# Designing a minibinder for a Prevotella UPF0246 protein

How can one small chain complement a surface that mixes lysines and arginines with acidic side chains, hydrophobic groups and exposed backbone? That is the problem posed by this site on the UPF0246 protein PRLR5076_08400 from Prevotella.

Target sequence: MQIILADAKIMRDAVATESTVHTTTPLFLSEATAIAAEMAGKSVNEIAKLFSCSKAIAMENRQRFLSFSGSTAVPAILTYYGQAYKYLKANDFSPSNFTFAQDHVLTMSFLYGLLRPLDLIHLYRMPANVRLNITDGKPLQTWWRDRLTDVLIKRVCDDDGILLDLATTEFERMCDWKKVEAQVTVIKPLFLVDKGLEFKTVAMYAKGCRGAMTRFVVKNRIVNPQDLTAFTVDGFRYRPDLGDDSHPHYVKEENA

Starting binder, 63 residues: RWEIESVEATRWRRRRGRRSRVRSRVENPYDIDDDDDDDDDDGDDMVTVEYTFRYRPVDDRRR

A model of the two together, with the target as the first chain:
Amino acid sequence: MQIILADAKIMRDAVATESTVHTTTPLFLSEATAIAAEMAGKSVNEIAKLFSCSKAIAMENRQRFLSFSGSTAVPAILTYYGQAYKYLKANDFSPSNFTFAQDHVLTMSFLYGLLRPLDLIHLYRMPANVRLNITDGKPLQTWWRDRLTDVLIKRVCDDDGILLDLATTEFERMCDWKKVEAQVTVIKPLFLVDKGLEFKTVAMYAKGCRGAMTRFVVKNRIVNPQDLTAFTVDGFRYRPDLGDDSHPHYVKEENA
Amino acid sequence: RWEIESVEATRWRRRRGRRSRVRSRVENPYDIDDDDDDDDDDGDDMVTVEYTFRYRPVDDRRR
């Protein structure tokens, strides 16, 4: 069973891990380096417009792109520090946890395309809708679609043909998702808060659940999707009366 | 057993300290993008999305 995760905007370059690990090189490092080089040629104001961000964020990221090949690289799973990765907590992984994760977990990125946990990366920010000369004016989301779709399908099919989709729709669009769904079994969990008459998504809770579920799979070496019914975090529990085998539901009751 | 009856997306846009709201029905209930910003986007065009799910009983007598 293969897992896909979204990347995160919050990142760190300092890593404390209890394990010695063999690091790897990103599959699309040449593409990422070329994208970073084009970004390094842009002004702060151009980056702020492309990213729809403050000048402070644009200046920080311009510096990251300017020093891209010269900066310290860190394993991807230890670099991301958004909510999902806080719940994933890879800093306490054993060597066997890292080996399992390297074989079963992928992070999607608009800069790097597709990352294994131990792929060495540099700090960055890259929105889906950025258009560059190197992408022939296509948004990065669309430009990656032609490059990632068959790579993802092959990785899933080389395993057991099962994809646990713990990314979001934005990252699914980095692939021809109709082709993915036609050729692999996709499981896309739904994480909801019960409000009584209605159920609602809460993005921070859903991110935590995705990270926690990835951790649950890695720590317990889960290979059978039926074992996902045992997953629980922060009051989220499997609901067998909701959803289907492709869309298992996990519901938190709200004390409203 | 329960099935999804409807999904509604509520989008809030913050612009110049003003908040506007647009509601729309989601046609594919599993094609939702519940990823808001992870705390660090300070752009002028912040968009927050909340998805509301309603469920109805499945008619078991036909299965």

All structures and outcomes here are computed predictions, with no binding measured. Each candidate modifies the working design, the best so far. Residues belong to the binder unless identified as the target's.

## Proline in place of Asp41, tyrosine in place of Asp45

What follows from removing two negative charges?

Result: Predicted affinity rises. In the third strand, Asp45 has no lasting contact, whereas Tyr45 rests against target Ser52. In the loop, Pro41 gives up a marginal contact with target Arg125. The added packing may explain the gain, though neither substitution is tested alone. Both are kept.

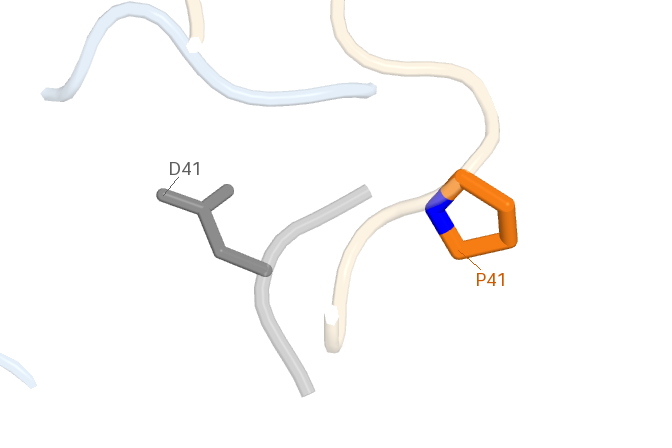
Proline (orange) in place of Asp41 (gray), with the old binder overlaid on the new pose and no target residue (blue in other close-ups) near enough to draw. In every panel, a dashed line is a polar contact in that particular model; the discussion ignores those that don't recur across predictions.

## Proline in place of Arg1, glutamate in place of Asp37

Do these loop substitutions matter?

Result: Predicted affinity is about level. Pro1 loses arginine's hydrogen bond to the backbone of target Gly243, while Glu37 only brushes the target around Lys9 and Lys207. The working design stays.

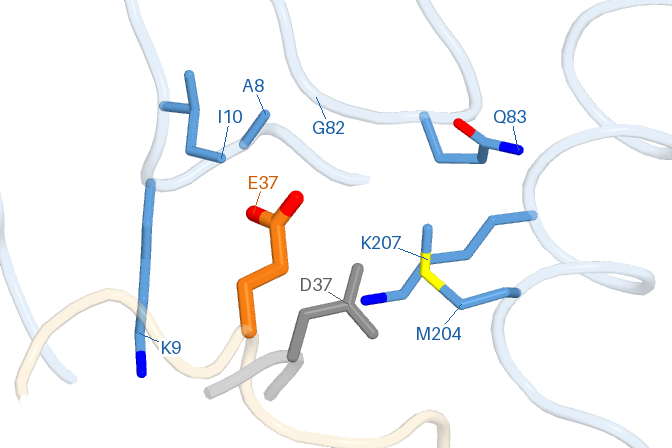
Glutamate in place of Asp37, near target Lys9, Ile10, Gln83 and Lys207.

## Isoleucine in place of Tyr30, leucine in place of Asp37

How do two aliphatic side chains fare in the long loop?

Result: The candidate is expected to be a much weaker binder and is dropped. Tyr30 lies against target Leu190, His247 and His249; isoleucine reaches only His247 of these. Losing the broad ring probably outweighs the new contact between Leu37 and target Met204.

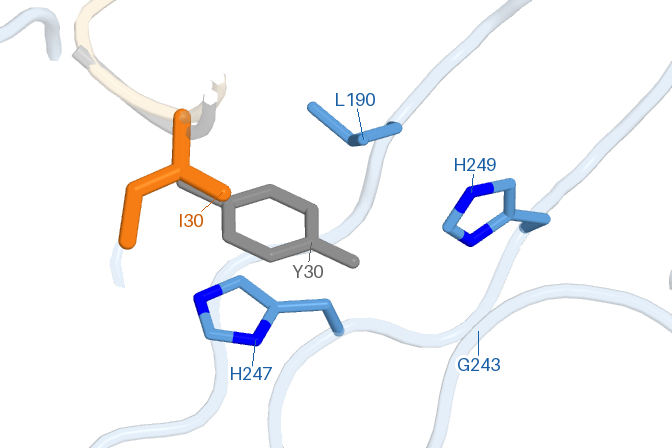
Isoleucine in place of Tyr30, near target Leu190, His247 and His249.

## Lysine in place of Arg1, valine in place of Arg19

What does replacing two arginines do?

Result: Predicted binding hardly changes, and neither substitution is kept. Lys1 trades the hydrogen bond to target Gly243 for a glancing contact with target Asp241. Position 19, in the second strand, has no steady partner either way.

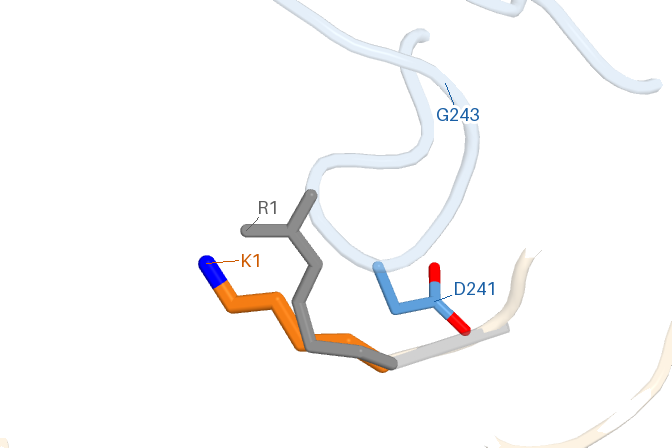
Lysine in place of Arg1, near target Asp241 and Gly243.

## Lysine in place of Arg1, proline in place of Gly43, tyrosine in place of Phe53

How does this trio compare?

Result: It is predicted to strengthen binding and becomes the working design. Lys1 now contacts target Asp241 and hydrogen-bonds to the backbone of target Pro240. Tyr53 preserves phenylalanine's packing against target Leu190, Leu192 and Phe199. Pro43 has no stable contact but might stiffen the loop. No single substitution can be credited.

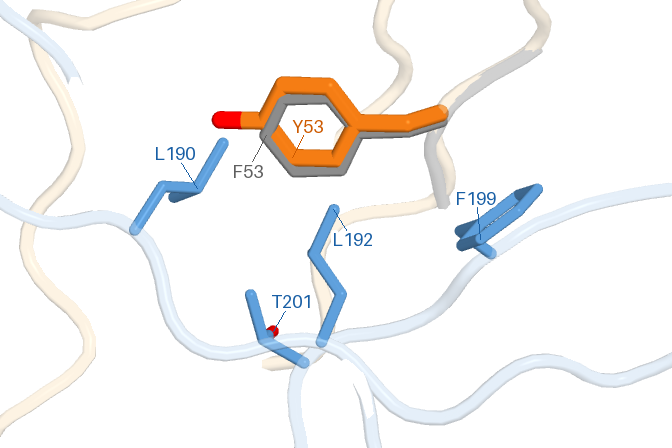
Tyrosine in place of Phe53, near target Leu190, Leu192 and Phe199.

## Serine in place of Lys1, tyrosine in place of Trp2, glutamine in place of Ile32

What is their combined effect?

Result: Predicted affinity falls, so none is kept. Ser1 loses the bond to target Pro240. Tyr2 retains tryptophan's contacts, and Gln32 still bonds through its backbone to target Thr169. The loss of Asp35's salt bridge to target Lys207 may also contribute.

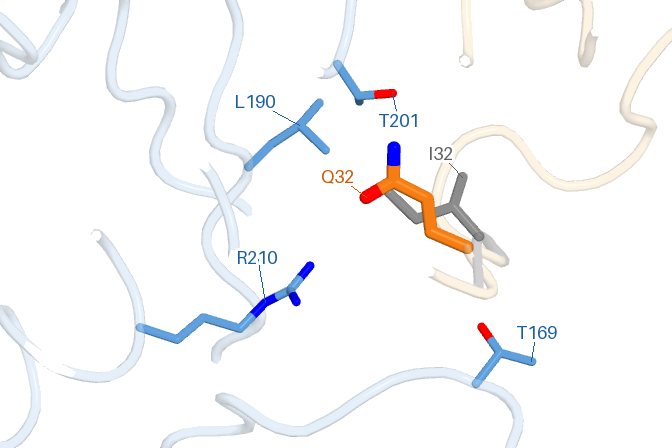
Glutamine in place of Ile32, near target Thr169 and Leu190.

## Phenylalanine in place of Asp34, tryptophan in place of Tyr55

How does the site respond to more aromatic bulk?

Result: This candidate is far inferior by the score and is set aside. Phe34 adds packing but gives up the salt bridge to target Arg210. Trp55 loses both packing and a hydrogen bond with target His249. Extra surface seems a poor exchange for these polar interactions.

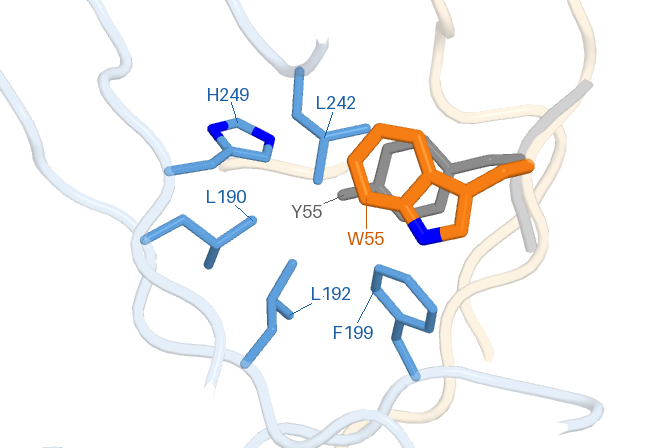
Tryptophan in place of Tyr55, near target Leu192, Phe199, Leu242 and His249.

## Serine in place of both Asp35 and Asp37

What happens when the loop becomes less acidic?

Result: A stronger binder is expected, and both serines are carried forward. Asp35 pairs with target Lys207 but sits near the like charge of target Glu170. Ser35 hydrogen-bonds to that glutamate, and both serines bond through their backbones to target Lys207. Relieved repulsion plausibly outweighs the lost salt bridges, including Asp37's to target Lys9.

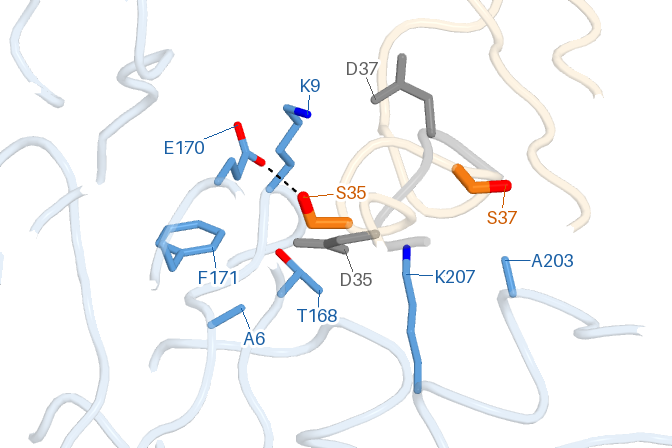
Serines in place of Asp35 and Asp37, near target Lys9, Glu170 and Lys207.

## Leucine in place of Tyr45, proline in place of Tyr53

How does the third strand take these substitutions?

Result: Predicted affinity falls sharply, and both tyrosines stay. Leu45 loses tyrosine's packing along target Ser52, Cys53 and Ser54. Pro53, which has no amide hydrogen, loses the backbone pairing with target Phe199, along with contact with target Leu190. Either loss could be costly.

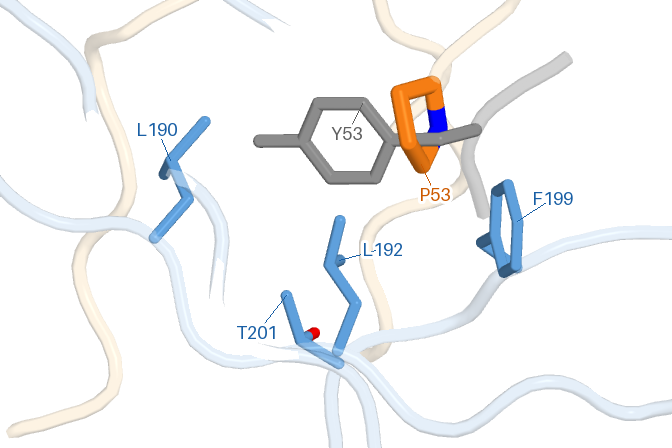
Proline in place of Tyr53, near target Leu190, Leu192 and Phe199.

## Histidine in place of Ile32, isoleucine in place of Pro41

Where does this loop variant rank?

Result: It is far inferior by the score and is discarded. His32 keeps the backbone bonds to target Thr169 but loses packing against target Leu190, while Ile41 loses proline's contact with target Lys9. The loop appears to need side-chain fit as well as backbone bonding.

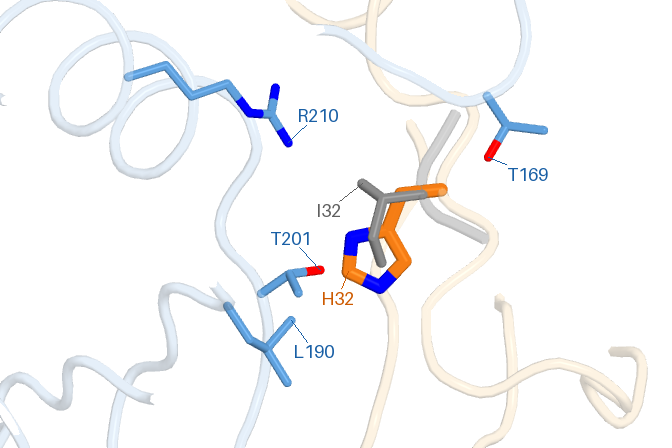
Histidine in place of Ile32, near target Thr169 and Leu190.

## Leucine in place of Tyr30, valine in place of Asp38

What do these branched side chains bring?

Result: They are predicted to weaken binding greatly and are not kept. Val38 touches target Met204 just as aspartate does. Leu30, like isoleucine earlier, loses target Leu190 and His249, again implicating the missing ring.

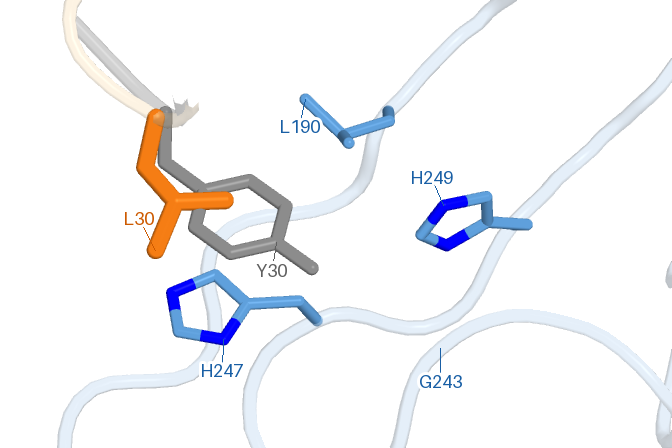
Leucine in place of Tyr30, near target Leu190, His247 and His249.

## Threonine in place of Ile32, asparagine in place of Thr52

How do these small polar residues perform?

Result: Predicted affinity falls steeply, so the working design stands. Thr32 no longer reaches target Leu190, and Asn52 keeps target Glu198 but loses target Lys200. Asp36's salt bridge to target Lys9 also disappears, so the cost may be shared.

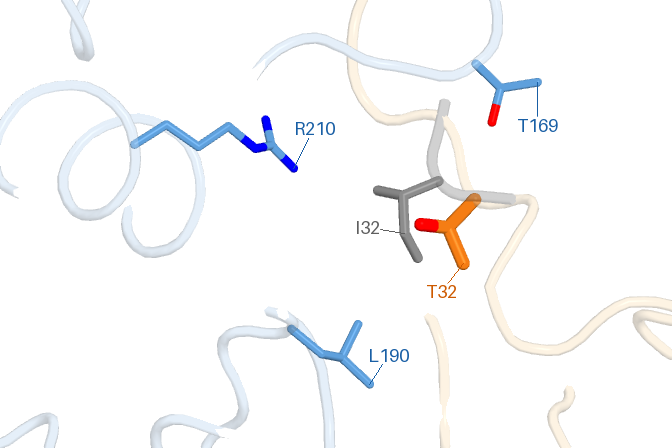
Threonine in place of Ile32, near target Thr169, Leu190 and Arg210.

## Valine in place of Arg19, asparagine in place of Tyr45, phenylalanine in place of Tyr53

What comes of three strand substitutions?

Result: The candidate is expected to be a weaker binder and is dropped. Val19 makes no lasting contact, and Phe53 keeps tyrosine's partners. Suspicion falls on Asn45, which exchanges broad packing for a hydrogen bond to the backbone of target Ser52, though the hydroxyl at 53 may also matter.

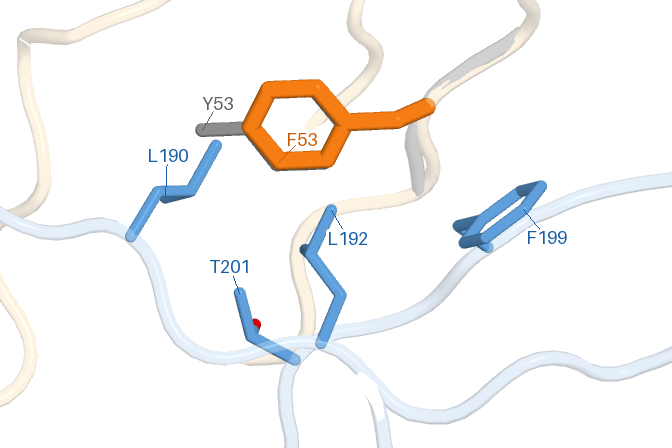
Phenylalanine in place of Tyr53, near target Leu190, Leu192 and Phe199.

## Isoleucine in place of Lys1, asparagine in place of both Asp34 and Asp36

What does neutralizing these positions do?

Result: It is predicted to weaken binding, and the charges stay. Salt bridges from Asp34 to target Arg210 and from Asp36 to target Lys9 become ordinary hydrogen bonds. Ile1 settles against target Asp241, apparently without making up the difference.

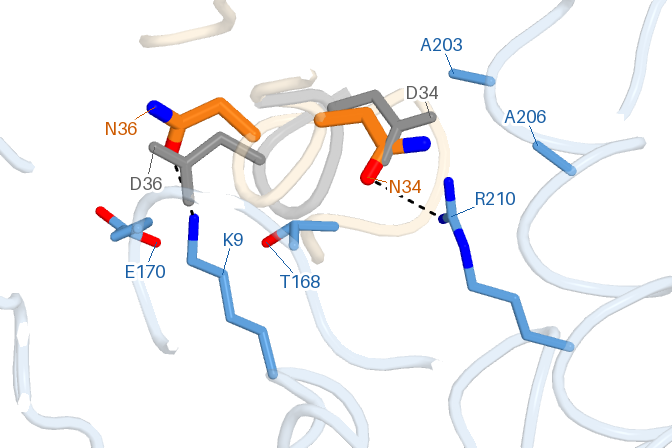
Asparagines in place of Asp34 and Asp36, near target Lys9, Glu170 and Arg210.

## Tyrosine in place of Trp2, lysine in place of Asp33

How do a smaller ring and a reversed charge fare?

Result: A much weaker binder is expected, and neither is adopted. Tyr2 keeps the contacts with target Asp241 and Leu242. Lys33 loses aspartate's hold on target Thr169 and Glu170 and approaches target Arg173. Repulsion is a likely cause, although both candidates containing Tyr2 lose ground.

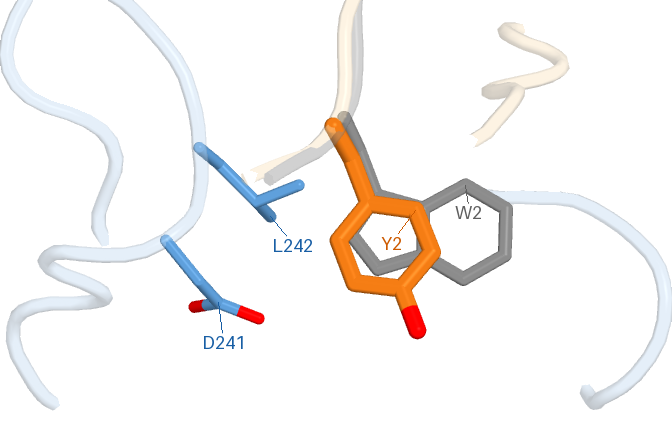
Tyrosine in place of Trp2, near target Asp241 and Leu242.

## Alanine in place of Val49, arginine in place of Tyr55

How does this third-strand pair compare?

Result: It is inferior by the score and is left behind. Position 49 only grazes the target either way. Arg55 still hydrogen-bonds to target His249 but loses target Leu192 and Phe199, suggesting that tyrosine's ring matters alongside its hydroxyl.

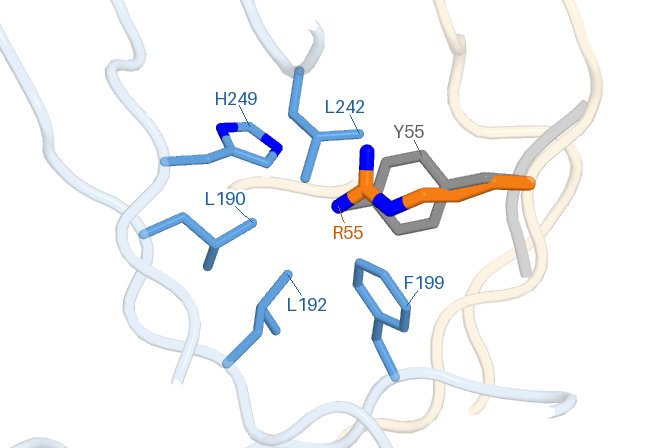
Arginine in place of Tyr55, near target Leu192, Phe199, Leu242 and His249.

## Tyrosine in place of Asp36, valine in place of Tyr53

What if the loop gains a ring and the strand gives one up?

Result: Predicted affinity falls a long way, and neither substitution is kept. Val53 holds the backbone pairing but no longer packs against target Leu190, Leu192 or Phe199. Tyr36 lies against target Lys9 without aspartate's salt bridge. Both losses plausibly contribute.

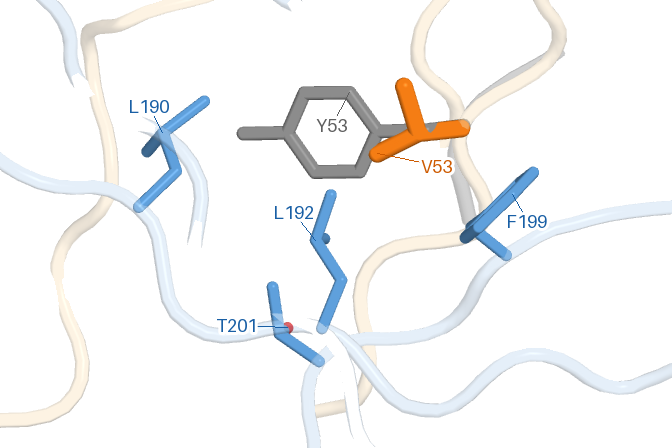
Valine in place of Tyr53, near target Leu190, Leu192 and Phe199.

## The final design

The best design carries Lys1, Ser35, Ser37, Pro41, Pro43, Tyr45 and Tyr53. It is expected to be a much stronger binder than the start, and its interface is confidently predicted.

Final sequence: KWEIESVEATRWRRRRGRRSRVRSRVENPYDIDDSDSDDDPDPDYMVTVEYTYRYRPVDDRRR

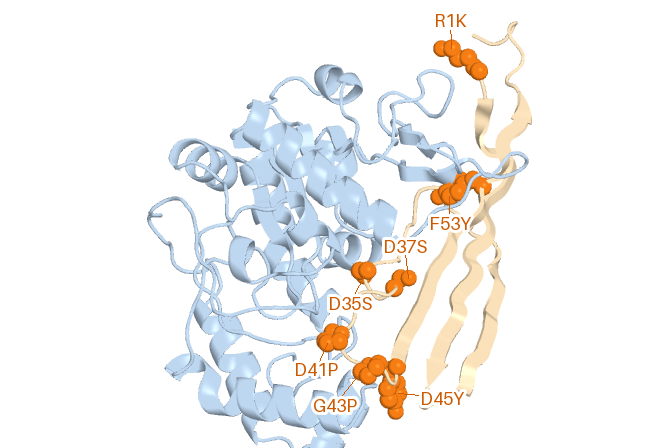
The final complex, with the target pale blue, the binder pale orange and side chains that differ from the start as orange spheres.

## What this target wants from a binder

Because every candidate combines substitutions, these preferences are inferences. The predictions favor aromatic rings at binder positions 30, 53 and 55, covering the target patch around Leu190, Leu192, Phe199 and His249. Tyrosine suits all three, supported by Ile32 and Trp2, while Tyr45 covers a separate patch around target Ser52. Backbone pairing from Tyr51 and Tyr53 to target Thr201 and Phe199 aligns the third strand.

In the long loop, the predictions favor selective charge: aspartate at 33, 34 and 36, with serine at 35, beside target Glu170, and at 37. They disfavor proline at 53, lysine at 33, polar replacements for Ile32, tryptophan at 55, and nonaromatic side chains at 30, 45, 53 or 55.